# A minibinder against the strand face of Gp41

A phenylalanine stands out from a strand of the target, Gp41, with a methionine and an isoleucine nearby. The starting design, a 94-residue minibinder, pairs a short strand with this one and sets helices around these side chains. All structures and binding effects described here are computational predictions, not measurements.

Target sequence: MNCNCISKIEIKLAKRYSEELGVDASADCQSAGFSMSDNSIRVIHKTEFKIVAQAKGFTRGKLIPVISSYCPFCGKSTAEGASHG

Starting design: SSSEMYISSEEVFRFYKEIKKVDKELGEEFKKLMKKLKNNKKLTPEDLKIAVKILRKLREFAKSGLLSSEEVAKISALLAHLLASQGLAASESG

The predicted pose of the binder on its target:
Amino acid sequence: MNCNCISKIEIKLAKRYSEELGVDASADCQSAGFSMSDNSIRVIHKTEFKIVAQAKGFTRGKLIPVISSYCPFCGKSTAEGASHG
Amino acid sequence: SSSEMYISSEEVFRFYKEIKKVDKELGEEFKKLMKKLKNNKKLTPEDLKIAVKILRKLREFAKSGLLSSEEVAKISALLAHLLASQGLAASESG
């Protein structure tokens, strides 16, 4: 992600629900995560696909994340910056 | 390139709950550290010390069988990349 939309939405939802419920609430985007490559970490948005096959580790289905190419909230590209190139 | 690794927010939260069982304070520090990463906040030397402490604890979790080898590998990769990213960020700013 090259934006902070996920974090901003989580903060807004946590505040809204804390006020409505009268107790501290938190929000966590279930499609969020971290990718790790080349000594760096990026916040990602992903969609998971279940791969089923007659192979070790796949018979019950293995969830494979596919990283979103754009932020679904603002439309900004998620492509890595020029961190190494 | 290095192998791409991924860890979901759910996997991070599950690990936070496991740390909290054995060290409540360290578990809360891990949660704050992950929130900083999600907000693209700069990390402090204290944050890096927390990452090192958690890496050491992961070895004990692996020995005890409380975490799978895959879970240990993902959290280890996360913390290792976190530590390396601090060095890369410093060199680029200089």

Each design mutates the best design so far and is compared with it.

## Around the target's F34 and N-terminus

Under S to I at position 2 and L to M at position 78, predicted affinity for the target goes down. Position 2, in the binder's opening loop, makes no steady contact either way. In helix 4, L78 rests against the target's F34, M36 and I41, whereas methionine keeps only M36. Branched leucine may fill this hydrophobic patch better, and the starting design stays.

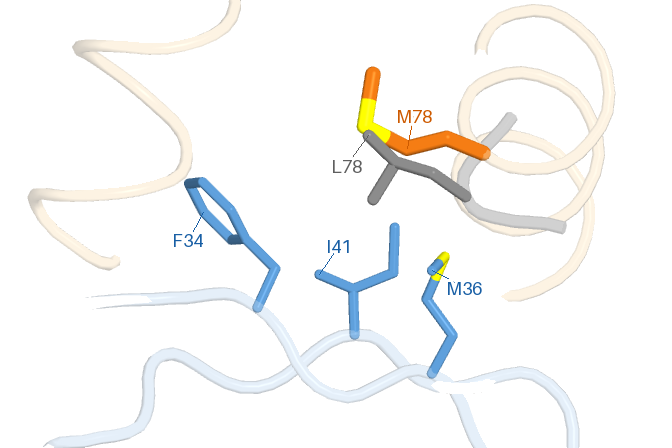
L to M at position 78 beside target F34, M36 and I41, with the old side chain gray, the new one orange and target residues blue. Each close-up shows one of several predicted models, with close polar atoms joined by dashes; the text goes by what most predictions agree on, which may be fewer bonds.

For S to W at position 9 and N to Q at position 40, the prediction is better binding. At the start of helix 1, tryptophan retains serine's backbone-to-backbone hydrogen bond with target A32, extends to F34 and hydrogen-bonds to D28. In the loop after helix 2, the longer glutamine keeps the hydrogen bond to target N4, adds one to the C3 backbone and reaches V43. Either could explain the gain, and both are carried forward.

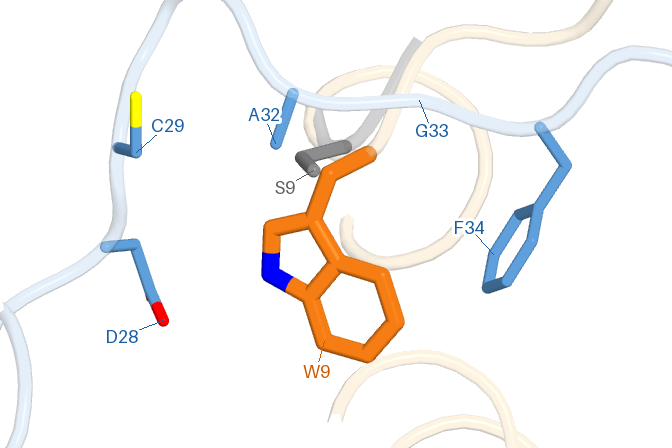
S to W at position 9 beside target D28, A32 and F34.

Together, E to V at position 4 and Q to V at position 40 push predicted binding downward. Position 4, in the opening loop, touches target S37 with either side chain. V40 still meets target V43 but has no amide to bond with C3 and N4, a plausible cost. Neither mutation is kept.

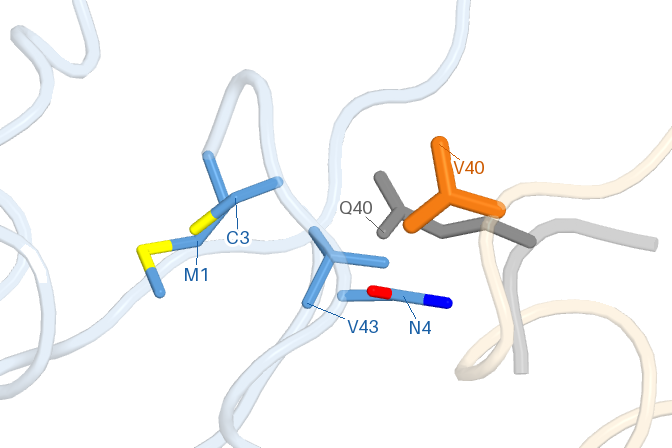
Q to V at position 40 beside target C3, N4 and V43.

Under S to T at position 8 and N to R at position 39, the computed affinity of this binder moves upward. In the strand, threonine's extra methyl turns a glancing contact with target K46 into a steady one. In helix 2, asparagine only grazes the target, while the long, positive arginine lies against its S7 and forms a salt bridge with its E10. Both mutations join the best design so far.

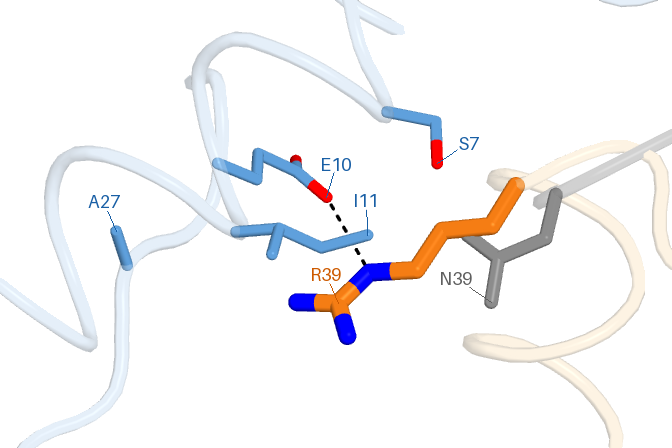
N to R at position 39 beside target S7, E10 and I11.

## The paired strand and flanking helices

With Y to V at position 6 and I to E at position 7, predicted affinity falls sharply. Before the change, the binder's strand places Y6 against target S35, P65 and I67, and I7 against F34 and M36. Afterward, no reliable bound arrangement emerges, so new contacts cannot be read. A charge on this hydrophobic patch is a likely liability, though the smaller residue at 6 may contribute. Both are dropped.

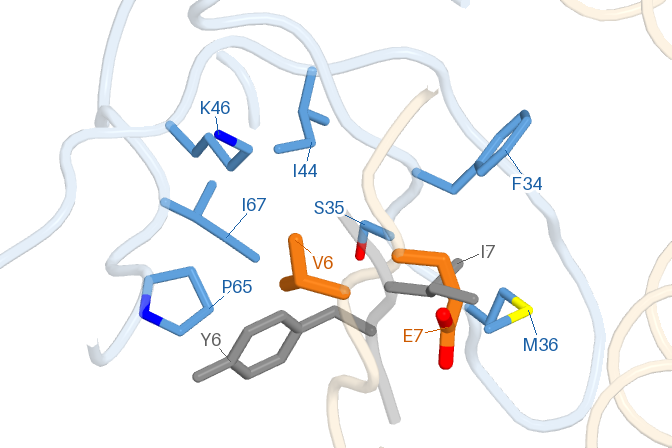
Y to V at position 6 and I to E at position 7, with target F34, M36, P65 and I67.

The forecast for W to S at position 9 and K to F at position 38 is weaker binding. Serine holds the backbone bond to target A32 but gives up D28 and F34. In helix 2, phenylalanine touches more of the target than lysine does, yet loses the salt bridges to its E10 and D28. The binder's K35 and R39 lose theirs too. Added nonpolar contact apparently cannot offset these losses, and the pair is discarded.

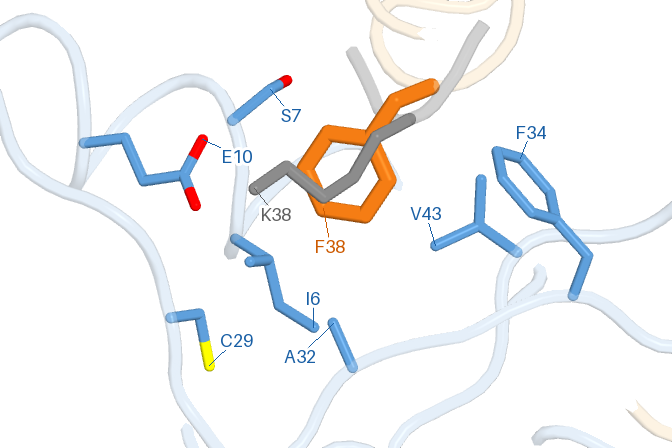
K to F at position 38 beside target E10, A32, F34 and V43.

In helix 4, A to G at position 77 and L to F at position 82 drive modelled binding far downward. Position 77 only brushes target M36 in either form, but F82 largely loses leucine's contact with I41. Glycine may also destabilize the helix, which contacts would not show. Neither is retained.

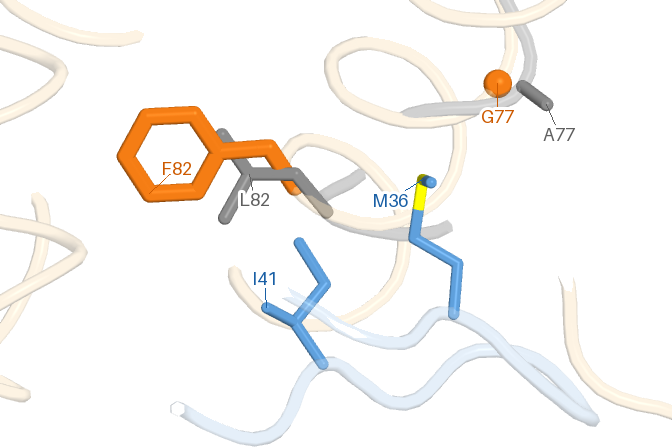
A to G at position 77 and L to F at position 82 beside target M36 and I41.

Under L to F at position 37 and L to M at position 78, the binder's expected affinity moves downward. In helix 2, F37 meets the same target residues as leucine, F34 and I41. M78 again keeps only M36, and binder Q40 loses its hydrogen bonds. The repeated loss points toward methionine, though neither design tests it alone. Both leucines stay.

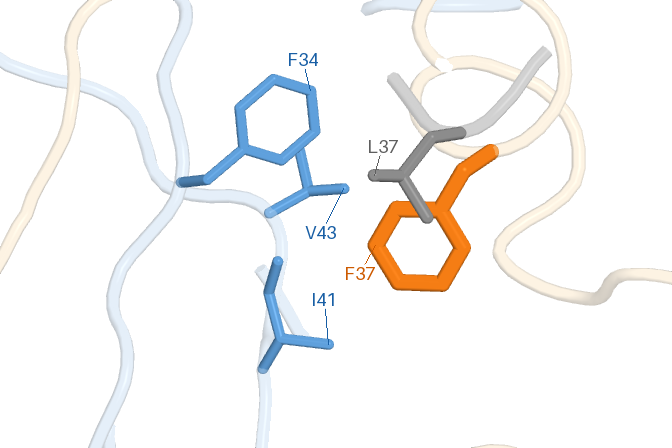
L to F at position 37 beside target F34, I41 and V43.

With Y to I at position 6 and I to V at position 7, predicted affinity for the target goes up. I6 trades target S35 for I44 while keeping P65 and I67, giving it wholly nonpolar partners. V7 preserves the backbone bond to target F34, though its side chain now rests only on M36. Nearby, binder E4 gains a hydrogen bond to target S35 and a salt bridge with R42. These β-branched residues suit a strand and may seat it better, and both are carried forward.

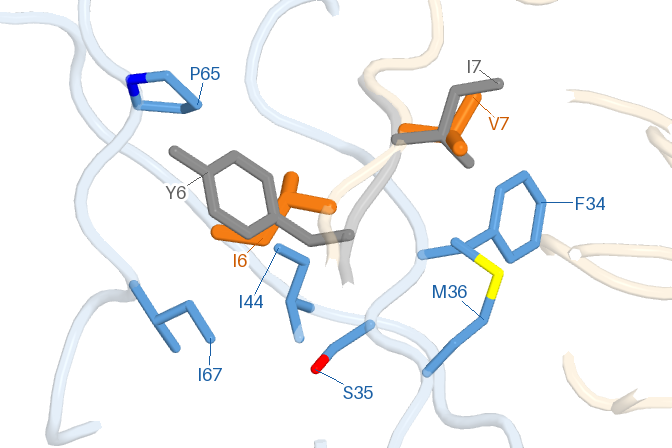
Y to I at position 6 and I to V at position 7 beside target F34, M36, I44, P65 and I67.

## Helix 4 and the strand's side chains

For L to M at position 82 and S to L at position 85, weaker binding is expected. L85, in helix 4, settles against target N39, S40 and I41, which serine only skims. However, M82 slips away from I41, as phenylalanine did, and binder R39 loses its salt bridge. These losses may outweigh the new contact, and the pair is set aside.

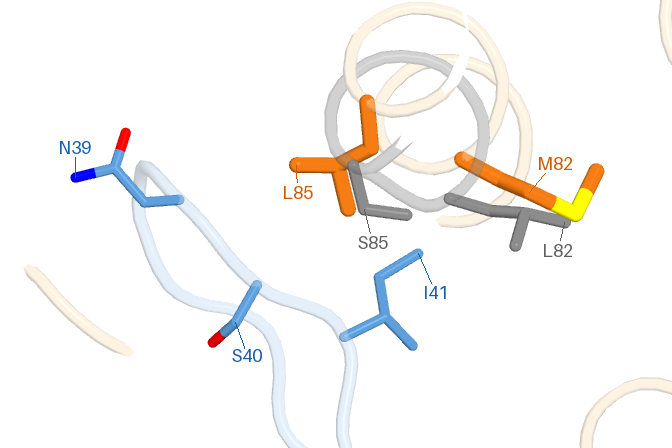
L to M at position 82 and S to L at position 85 beside target N39, S40 and I41.

Combined, I to T at position 6 and W to R at position 9 push predicted binding steeply downward. The smaller, polar T6 touches target S35 and I44 but leaves P65 and I67. R9 forms a salt bridge with target D28 and a hydrogen bond with Q30, yet gives up tryptophan's packing against A32 and F34. Polar bonds seem a poor exchange for nonpolar cover here. Neither mutation is kept.

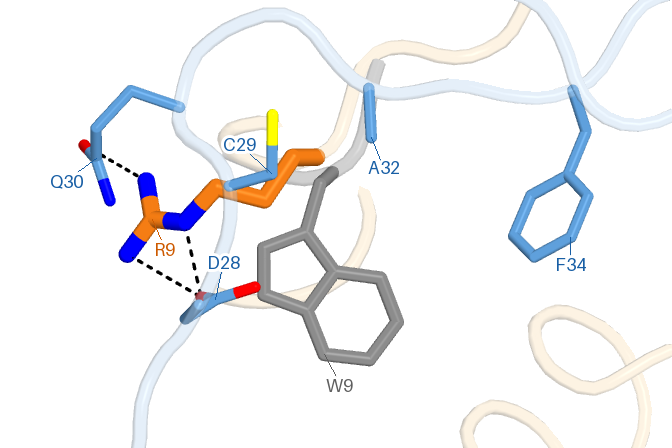
W to R at position 9 beside target D28, Q30, A32 and F34.

Under I to E at position 6 and A to N at position 90, computed affinity drops substantially. Position 90, in the binder's tail, has no steady contact before or after, which makes position 6 the likelier cause. Glutamate loses target P65 and places a charge against I44 and I67, while binder E4 loses its bonds to S35 and R42. Both are dropped.

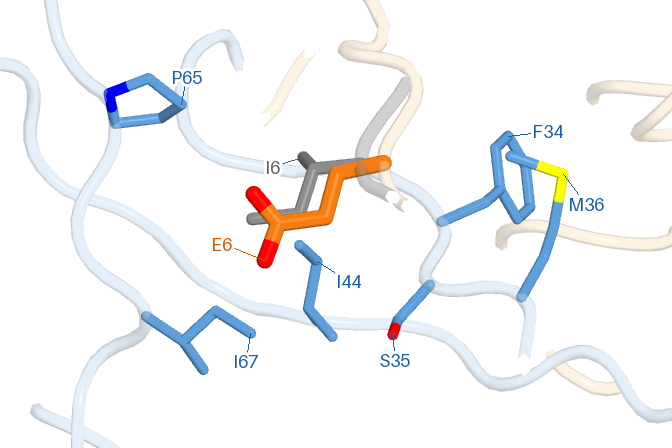
I to E at position 6 beside target S35, I44, P65 and I67.

With M to T at position 5 and H to I at position 81, predicted affinity holds about steady. In the strand, T5 keeps methionine's backbone bond and side-chain contact with target M36. In helix 4, I81 adds target I41 to histidine's M36, N39 and S40, but binder L82 and A84 lose their contacts. The changes may cancel, and the best design so far stands.

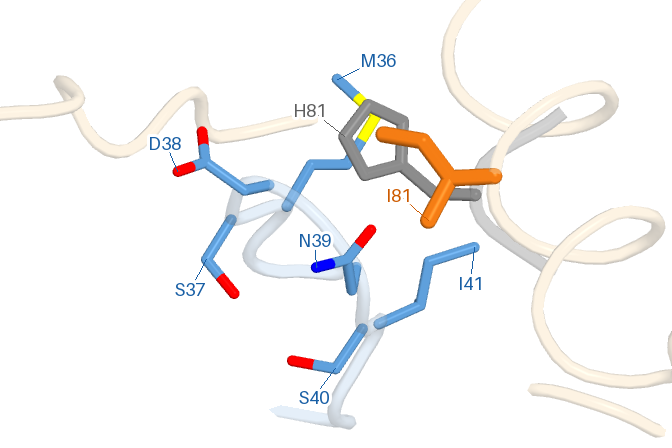
H to I at position 81 beside target M36, N39, S40 and I41.

The prediction for T to I at position 8 and S to T at position 85 is poorer binding. I8 meets target K46 and P65 just as threonine does, and T85 firms up a contact with S40. Binder I6, however, loses target I44 and P65, so the larger residue at 8 may displace it. Neither is retained.

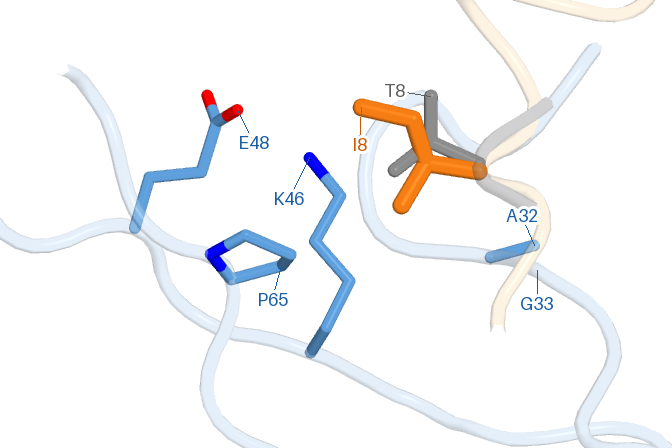
T to I at position 8 beside target K46, E48 and P65.

## The loops and the central hydrophobic patch

Jointly, L to W at position 37 and Q to H at position 40 send modelled binding downward. Tryptophan reaches beyond target F34 to I41, R42 and V43, but H40 has no steady contact, forfeiting glutamine's bonds to C3 and N4. Binder K38 also loses its salt bridge with target D28. The bulky ring may shift helix 2 and its loop, and the pair is discarded.

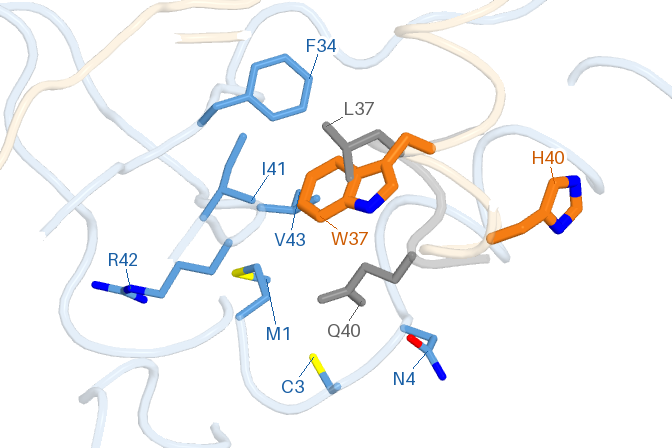
L to W at position 37 and Q to H at position 40 beside target C3, N4, F34, I41 and V43.

Under S to N at position 3 and Q to F at position 40, this binder's predicted affinity moves downward. Position 3, in the opening loop, stays at the fringe of target M36 and S37. F40 lies against target M1 and V43 but, like valine and histidine, makes no hydrogen bond to C3 or N4, the probable cost. Both are dropped.

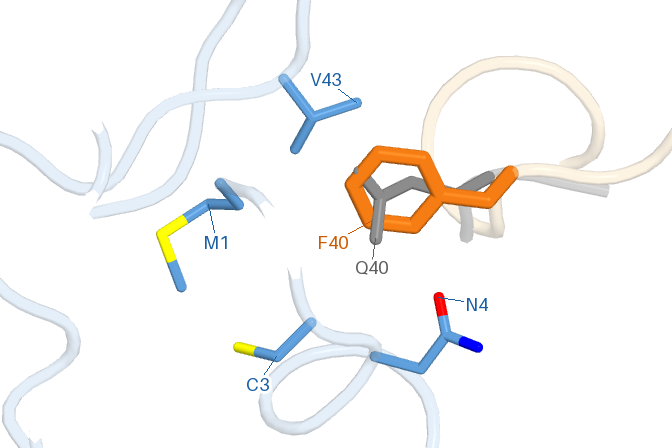
Q to F at position 40 beside target M1, C3, N4 and V43.

With R to K at position 39 and L to Y at position 78, expected affinity goes down markedly. Lysine keeps the charge but loses the salt bridge with target E10 and hardly reaches S7. Y78 meets target F34, M36 and I41 as leucine does, but its larger, hydroxyl-bearing ring may crowd the patch, since binder K38 loses contact with A32 and F34. Neither is kept.

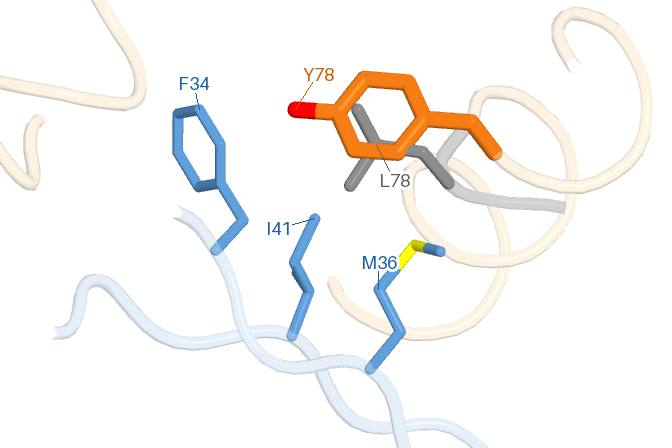
L to Y at position 78 beside target F34, M36 and I41.

For S to G at position 3 and M to T at position 5, essentially no change in binding is predicted. G3 remains marginal to the interface, and T5 again keeps both the backbone bond and the side-chain contact with target M36. Pairing here appears not to need methionine's length. The best design so far is unchanged.

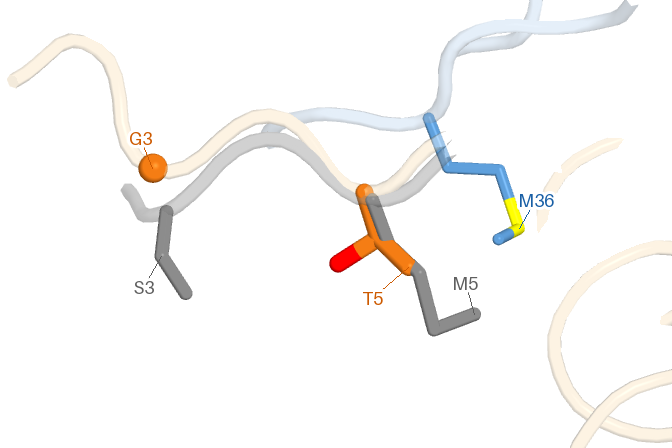
S to G at position 3 and M to T at position 5 beside target M36.

## The whole interface

The best design overall carries I6, V7, T8, W9, R39 and Q40. It is predicted to bind far better than the starting design, with a confidently modelled interface.

Final design: SSSEMIVTWEEVFRFYKEIKKVDKELGEEFKKLMKKLKRQKKLTPEDLKIAVKILRKLREFAKSGLLSSEEVAKISALLAHLLASQGLAASESG

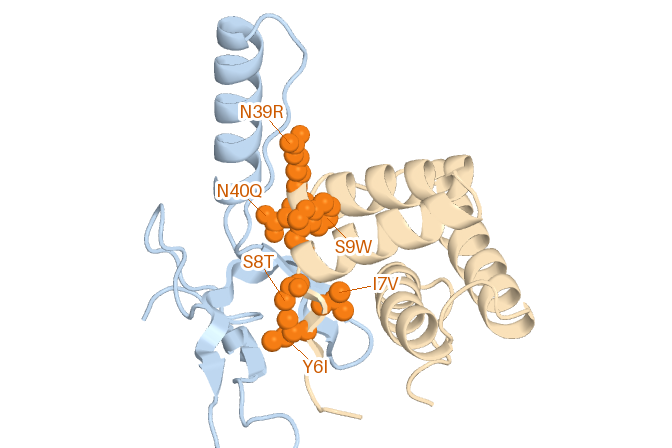
The final complex, with the target pale blue, the binder pale orange and side chains that differ from the start as orange spheres.

Because mutations come in pairs, preferences at single positions are inferences. The predictions favor a binder whose positions 5, 7 and 9 pair through the backbone with target M36, F34 and A32. Position 5 tolerates methionine or threonine. Positions 6 and 7 suit branched hydrophobic residues, with isoleucine at 6 facing target I44, P65 and I67. Threonine fits position 8, and tryptophan at 9 covers target A32 and F34. Leucines at 37, 78 and 82 complete the packing around target F34, M36 and I41.

At the polar rim, the predictions favor binder K38 and R39 opposite the target's acidic E10 and D28, and glutamine at 40 bonding to its C3 and N4. They disfavor charge at 6 or 7, polar replacements for I6 or W9, aromatic rings or methionine in place of the interface leucines, and extra bulk gained at the expense of the rim's salt bridges and hydrogen bonds.